# Minibinder mutants against the FlbT surface

The binder covered a mostly helical surface of the flagellar biosynthesis repressor FlbT from Amphiplicatus, where nonpolar side chains lay among charged residues and short loops. All structures and outcomes here were computed, and none was confirmed by experiment.

Target sequence: MTGGLVLRLRPHEKFLVNGVVIENGARRTRLRVKTQDAHILRIREALHPEEADTPSKRLYYIAQLAVSGDAEGADTIESLVSGLESLRVAFGEQICAAELEQAVELAKAGEFYRVMRALSRIMPIEEALLNGVPAGSEDNENEQQQ

Starting binder, 78 residues: MSLEDFIKAFKEVLKKYGLEEDKNNPREKLMAFLLFLIFKGVAGDPSYEKVVEWLKKKIGEEKAEKFIKELEEVLKSQ

Computed backbone of the complex, before any changes:
Amino acid sequence: MTGGLVLRLRPHEKFLVNGVVIENGARRTRLRVKTQDAHILRIREALHPEEADTPSKRLYYIAQLAVSGDAEGADTIESLVSGLESLRVAFGEQICAAELEQAVELAKAGEFYRVMRALSRIMPIEEALLNGVPAGSEDNENEQQQ
Amino acid sequence: MSLEDFIKAFKEVLKKYGLEEDKNNPREKLMAFLLFLIFKGVAGDPSYEKVVEWLKKKIGEEKAEKFIKELEEVLKSQ
Repeated sequence: MTGGLVLRLRPHEKFLVNGVVIENGARRTRLRVKTQDAHILRIREALHPEEADTPSKRLYYIAQLAVSGDAEGADTIESLVSGLESLRVAFGEQICAAELEQAVELAKAGEFYRVMRALSRIMPIEEALLNGVPAGSEDNENEQQQ
Repeated sequence: MSLEDFIKAFKEVLKKYGLEEDKNNPREKLMAFLLFLIFKGVAGDPSYEKVVEWLKKKIGEEKAEKFIKELEEVLKSQ
């Protein structure tokens, strides 16, 4: 796991490093972050608190605060584990069970950016459920078999 | 009160307004979860608006207001 985080930055993309906002130049840039405990958040990945209007988005925002350095790690672990278990109860055994179990383990390990990544995969499924779309129809290739 | 207990209360009050959709409805559970977060002070106005809009479509504006108030009382009575 020591290959470092690779940041693929768009032209003029902003990101946060240990509380400092940095803006990329006019060209796409690839950076490798070698420090393991740096607080790095791409602004494109940042959820505004007013946008956190679903359970998974609330948990994303909680993890985001720890990633940005705005929240204590120990408090974040407790909040995320509790909230992720509550999300498992709401989703039930058939929806995102493996993803949520993995997210709980990542939260316990303090891997908050990886919790954000897991929740970003859960968010579109949650959104479909909230809008009344069946959870099992997330891709369209299932109709291939007749 | 646990989320599971809150979801049960949520469903009982919803049934009182003439609605019993799906006993294992993730959407309904997610809305109940969101309301629980609002009452715990974790979620704010954007989350509240999402729950209210969903409720208004199901049971109408007047009943939606009563519904939320009734559930708040259930949570406080614990």

The binder's second helix made most of the starting contacts. Its P26, R27, K29, L30 and M31 gathered around target A90, F91, I95, L129 and L130, while its F33, L34 and L37 reached toward target T54, P55, R58, S86 and L87. From the first helix, binder L3 touched target S86, and from the third, binder K50 formed a salt bridge with target D53.

Each mutant was made from the template, meaning the best design up to that point, and compared with it. Mutations always refer to binder residues.

## 1. P26->W

With P26->W, the binder's predicted affinity fell. P26, early in the second helix, had rested against target I95 and L129, whereas the tryptophan mutant could not be placed reliably on the target. The large indole may have been too bulky for that spot. The starting design remained the template.

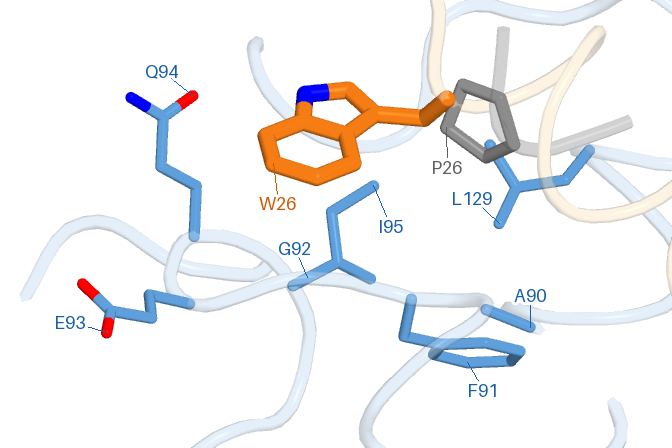
P26->W near target F91, I95 and L129, with the old side chain in gray, the new one in orange and target residues in blue. Only one of the repeated predictions is pictured each time, with dashes for its possible hydrogen bonds; a bond that most other predictions lack is treated as absent in the text.

## 2. N25->D/S47->T

Checked in silico, N25->D/S47->T looked like a downgrade. Loop residue N25 had no lasting contact with the target, and S47 in the third helix only grazed target D53. The mutant had no dependable binding position and was dropped. Such sparse contacts did not explain the loss.

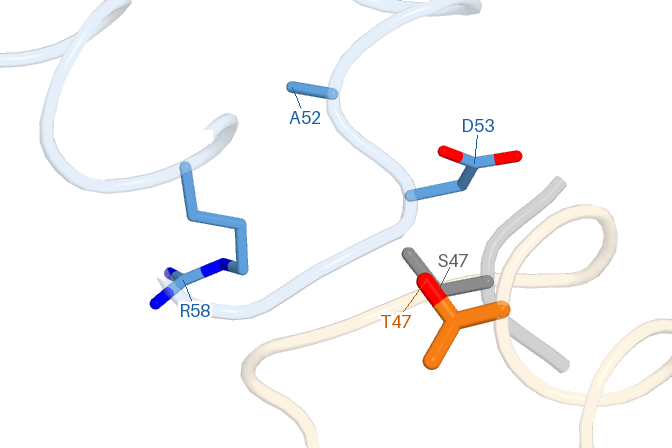
S47->T beside target A52, D53 and R58.

## 3. F33->Y/S47->A

F33->Y/S47->A yielded a binder predicted to grip the target more firmly. In the second helix, Y33 kept the phenylalanine's packing against target P55, S86 and L87, and its hydroxyl allowed a hydrogen bond to the backbone of target G83. A47, like the serine, only brushed target D53.

The added bond was a plausible source of the gain, although neither mutation was tested alone. Both entered the template, in which binder K50 now paired with target E127 and binder L37 lay against target P55.

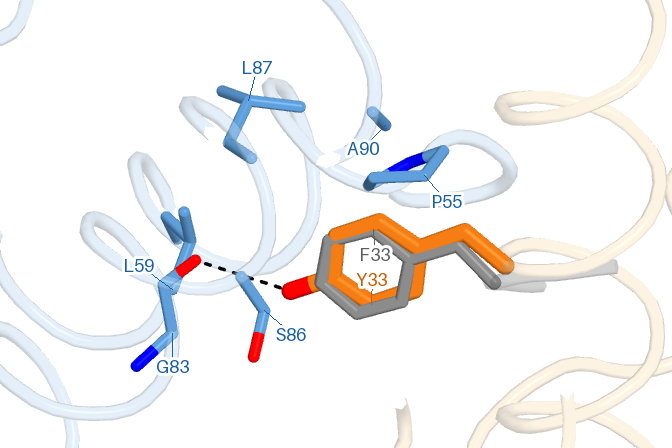
F33->Y among target P55, G83, S86 and L87.

## 4. Y33->W/K50->H

Y33->W/K50->H made the binder far inferior to the template in predicted binding, and no trustworthy complex emerged. Tryptophan was larger than the tyrosine that had fitted against target P55, S86 and L87, and lacked its hydroxyl. Histidine, shorter than lysine and mostly neutral, was poorly suited to the salt bridge with target E127. Either could have caused the loss, and neither was kept.

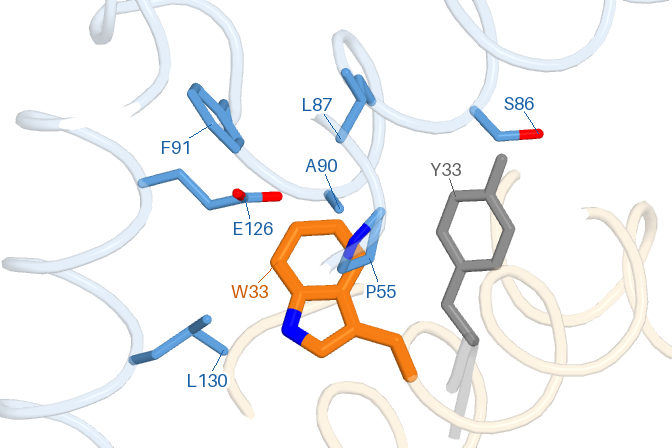
Y33->W near target P55, S86, L87 and A90.

## 5. K29->R/M31->I

The model estimated that K29->R/M31->I left binding about the same. K29 had simply leaned on target A90, whereas R29 also hydrogen bonded to the backbone of target V89, A90 and F91. I31 preserved the methionine's contact with target L130. Elsewhere, binder E4 gained contact with target V89, and binder L34 with target T54 and P55. The extra contacts brought no net benefit, so the template was unchanged.

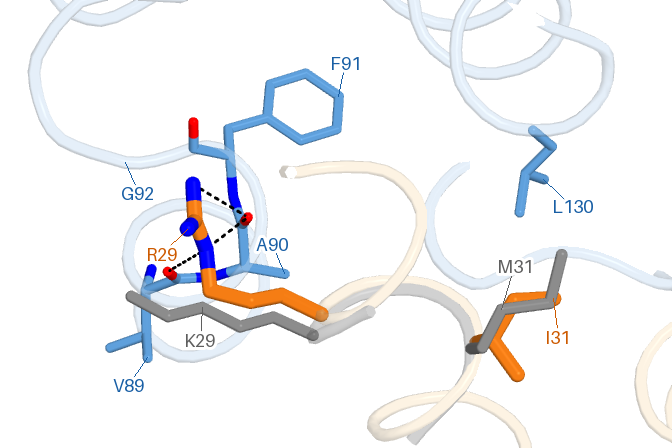
K29->R/M31->I with target V89, A90, F91 and L130.

## 6. L37->F

Under L37->F, interaction with the target was predicted to be strongly disfavoured. L37 in the second helix had sat against target P55, but with phenylalanine the binder's placement became uncertain. Both side chains were hydrophobic, so the size or flat shape of the ring was the likelier problem. Leucine stayed.

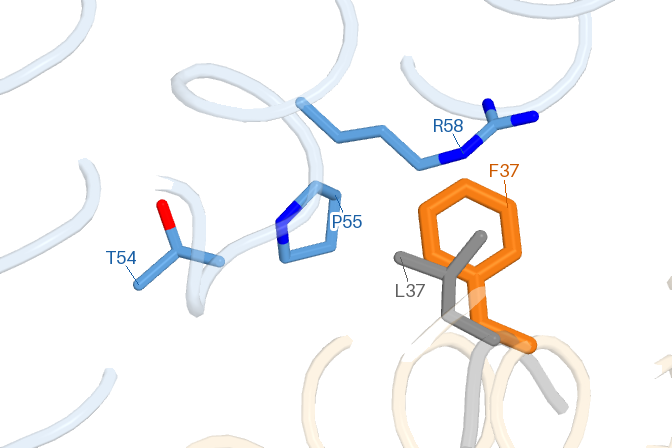
L37->F facing target T54, P55 and R58.

## 7. L30->S/K50->E

When the binder carried L30->S/K50->E, its predicted affinity fell sharply and no reliable pose was found. L30 had nestled among target A90, F91, E126, L129 and L130, a largely nonpolar hollow that a small, polar serine would leave unfilled. Glutamate at position 50 reversed the charge that had paired with target E127. Both changes were plausible liabilities, and the pair was discarded.

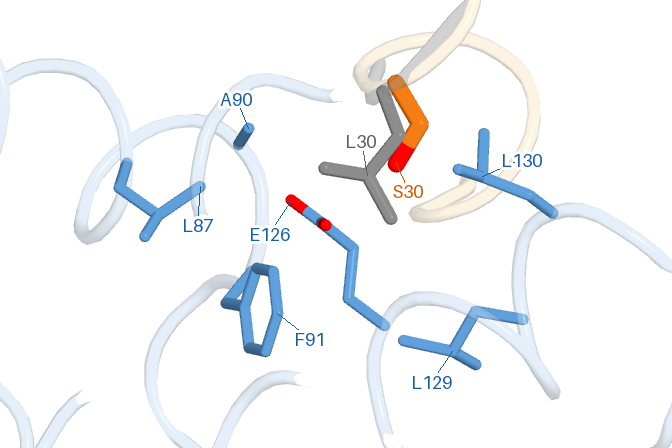
L30->S laid onto the template's pose, near target A90, F91, L129 and L130.

## 8. M31->T

In silico, M31->T looked like a major downgrade. M31 had lain against target L130, and the threonine mutant had no well-defined place on the target. Isoleucine, also branched near the backbone, had held that contact in mutant 5, so threonine's polarity and smaller size seemed the more likely causes. Methionine was retained.

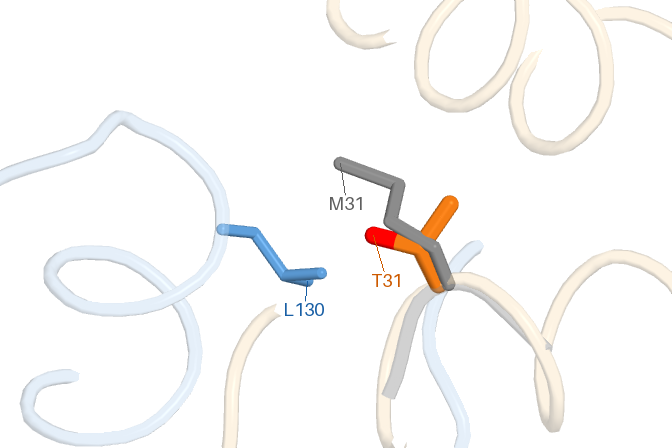
M31->T next to target L130.

## 9. L30->F

L30->F gave a binder expected to hold the target much less firmly. Leucine had fitted between target A90, F91, E126, L129 and L130, while phenylalanine left the complex in doubt. Since this lone mutation preserved hydrophobicity, the hollow appeared to select for shape as well. The template kept L30.

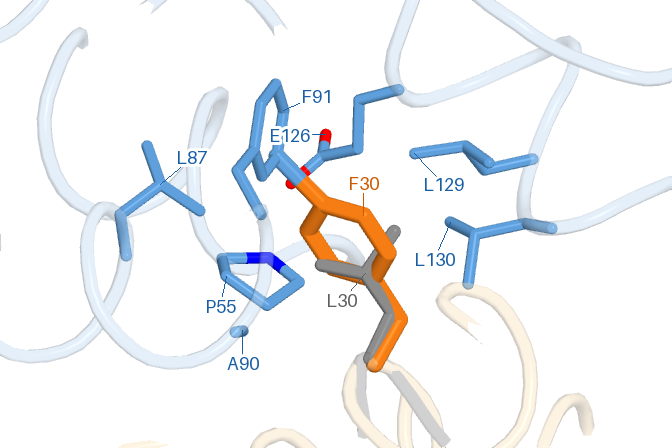
L30->F surrounded by target L87, A90, F91, L129 and L130.

## 10. L3->F/Y33->I

For predicted binding, L3->F/Y33->I put the binder far below the template, with no credible docked arrangement. L3 had touched target S86, and phenylalanine added bulk there. Isoleucine at position 33 gave up both the ring that lay on target P55, S86 and L87 and the hydroxyl needed to reach target G83. The two effects could not be separated, and both mutations were set aside.

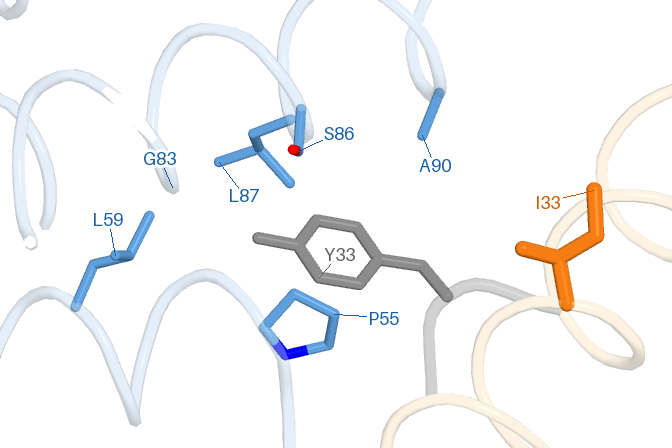
Y33->I laid onto the template's pose, near target P55, G83, S86 and L87.

## 11. R27->A/L30->M

The model estimated that R27->A/L30->M greatly diminished binding, and it could not settle on a pose. R27 had hydrogen bonded to the backbone of target L130 and rested against L130 and G132, a reach that alanine lacked. Methionine kept position 30 nonpolar but replaced a branched side chain with a flexible, straight one. Either change might have loosened this end of the helix, and neither went forward.

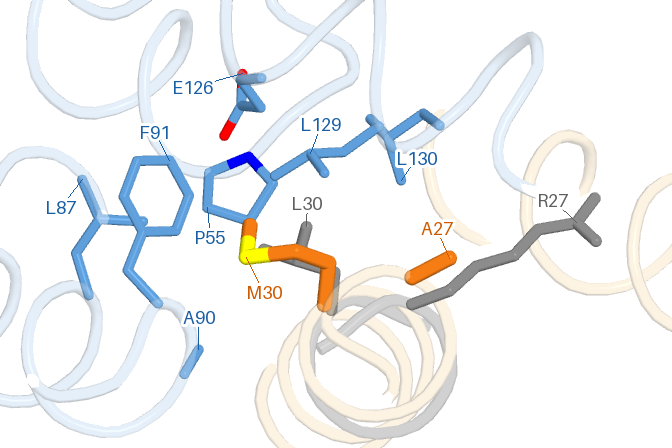
R27->A/L30->M near target A90, F91, L129 and L130.

## 12. A43->L/K50->R

With A43->L/K50->R, the modelled interaction was strongly favoured. Loop residue A43 had made no persistent contact, whereas L43 reached target D53 and T54. R50 maintained the salt bridge with target E127 and added packing against target L130, despite lying near the like charge of target K57.

Binder E4, Y33 and L34 also picked up contacts with target V89, A90 and P55, respectively, while Y33 lost its hydrogen bond to target G83. The broader packing probably outweighed that loss, though the credit could not be divided between the mutations. This mutant became the template.

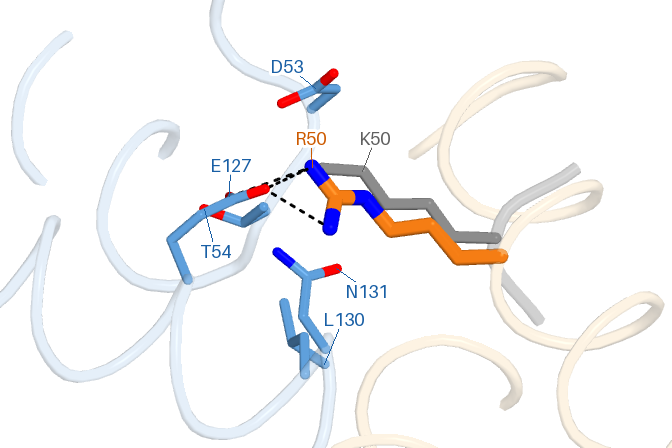
K50->R with target D53, E127 and L130.

## 13. E4->F/L30->K

Once the binder carried E4->F/L30->K, its expected affinity dropped steeply and its position on the target was unresolved. E4 in the first helix had touched target V89, and phenylalanine removed its charge and added bulk. Lysine put a charge into the hollow that L30 had filled beside target F91, L129 and L130. Burying that charge was probably costly, even with target E126 nearby, but E4->F may have contributed. The pair was rejected.

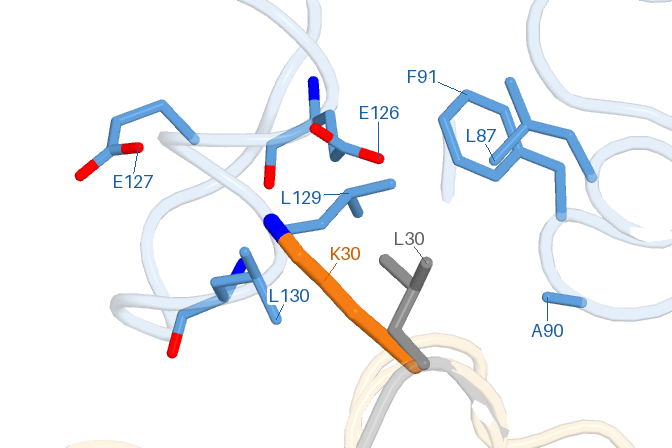
L30->K laid onto the template's pose, among target F91, E126, L129 and L130.

## 14. K29->R

Checked computationally, K29->R looked like an upgrade. Arginine kept the lysine's contact with target A90 and added hydrogen bonds to the backbone of target V89, A90 and F91. Its guanidinium group suited the exposed carbonyls typical of a helix end, which likely explained the gain.

The same mutation had brought no net change in mutant 5, perhaps because M31->I offset it or because that template differed. R29 was carried forward.

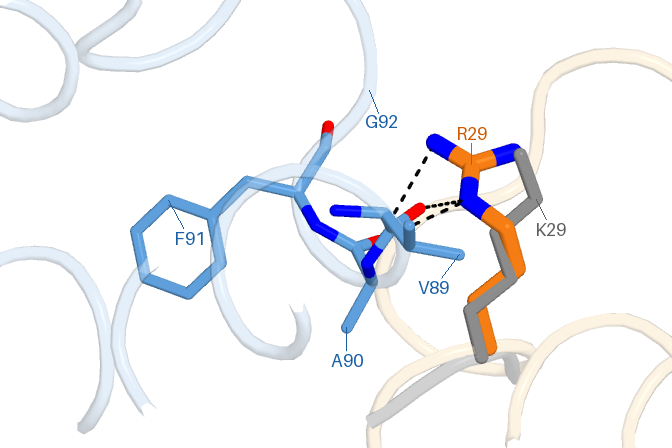
K29->R beside target V89, A90, F91 and G92.

## 15. P26->V/R27->Q

P26->V/R27->Q produced a binder predicted to grip about as firmly as the template. V26 kept the proline's contacts with target I95 and L129 and added target F91, suggesting that a compact residue fitted where tryptophan had not. Q27 preserved the packing and backbone hydrogen bond at target L130 but no longer reached target N131 or G132.

Binder R29 lost its bond to target V89, and binder L30 lost contact with target A90 and E126. Gains and losses apparently balanced, and the template stood.

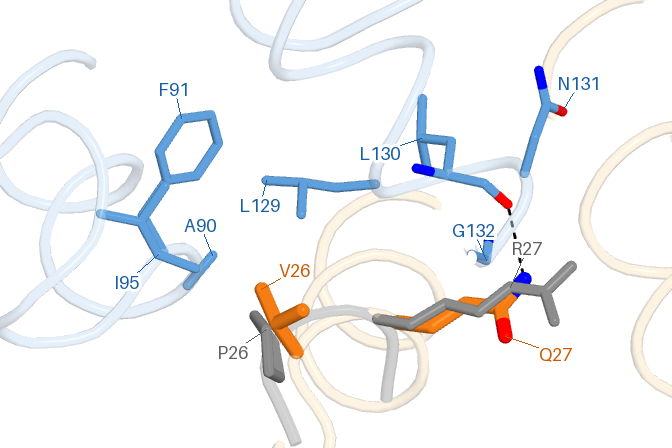
P26->V/R27->Q near target F91, I95, L129, L130 and G132.

## 16. Y33->A/L43->Q

In computed binding, Y33->A/L43->Q left the binder far behind the template. A33 still touched target A90 but gave up the ring's packing against target P55, S86 and L87. Q43 traded the leucine's contacts with target D53 and T54 for packing on target R58 and a hydrogen bond to the backbone of target A52.

Binder L34 shifted from target L130 to T54, binder A47 and R50 met target D53, and binder R29 lost its bond to target F91. The new contacts apparently could not replace the lost nonpolar packing, and neither mutation was adopted.

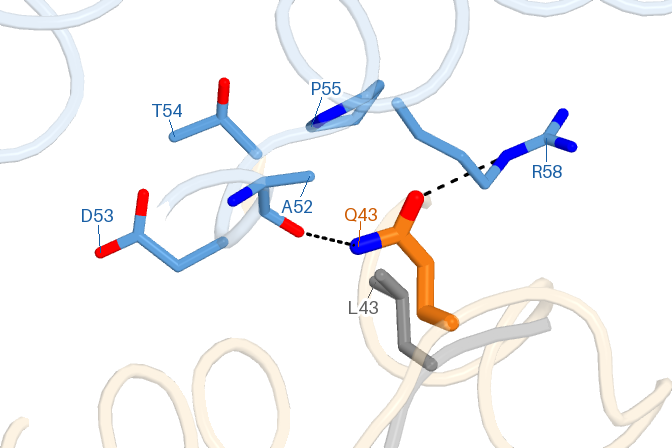
L43->Q near target A52, D53, T54 and R58.

## What the predictions favoured on FlbT

Mutant 14 was the best design overall. It carried K29->R/F33->Y/A43->L/S47->A/K50->R, had a confidently modelled interface and was predicted to bind far better than the starting design.

Final binder: MSLEDFIKAFKEVLKKYGLEEDKNNPRERLMAYLLFLIFKGVLGDPAYERVVEWLKKKIGEEKAEKFIKELEEVLKSQ

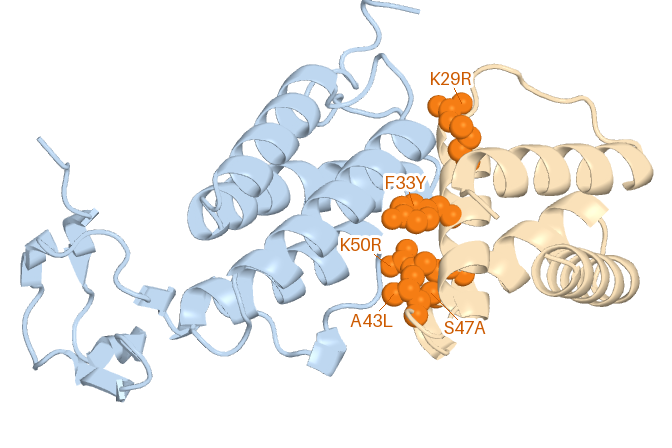
The whole final complex, with the target in pale blue, the binder in pale orange and side chains that differ from the start as orange spheres.

The predictions favoured a closely fitted nonpolar face on the binder's second helix. This meant leucine at 30 between target A90, F91, L129 and L130, a sizeable hydrophobic residue at 31 against target L130, tyrosine at 33 over target P55, S86 and L87, and leucine at 37 on target P55. Position 26 suited a compact residue, proline or valine.

Around that face, they favoured arginine at 29 for the backbone of target V89 to F91, and a long hydrogen bond donor at 27 for the backbone of target L130. Leucine at 43 beside target D53 and T54 was favoured together with arginine at 50 opposite target E127.

The clearest things to avoid were large aromatic rings at 26, 30 and 37, and a small polar residue at 31. Losing the tyrosine at 33, losing the positive charge at 50, or putting a polar or charged residue at 30 also accompanied large predicted losses, although each was seen only alongside a second mutation.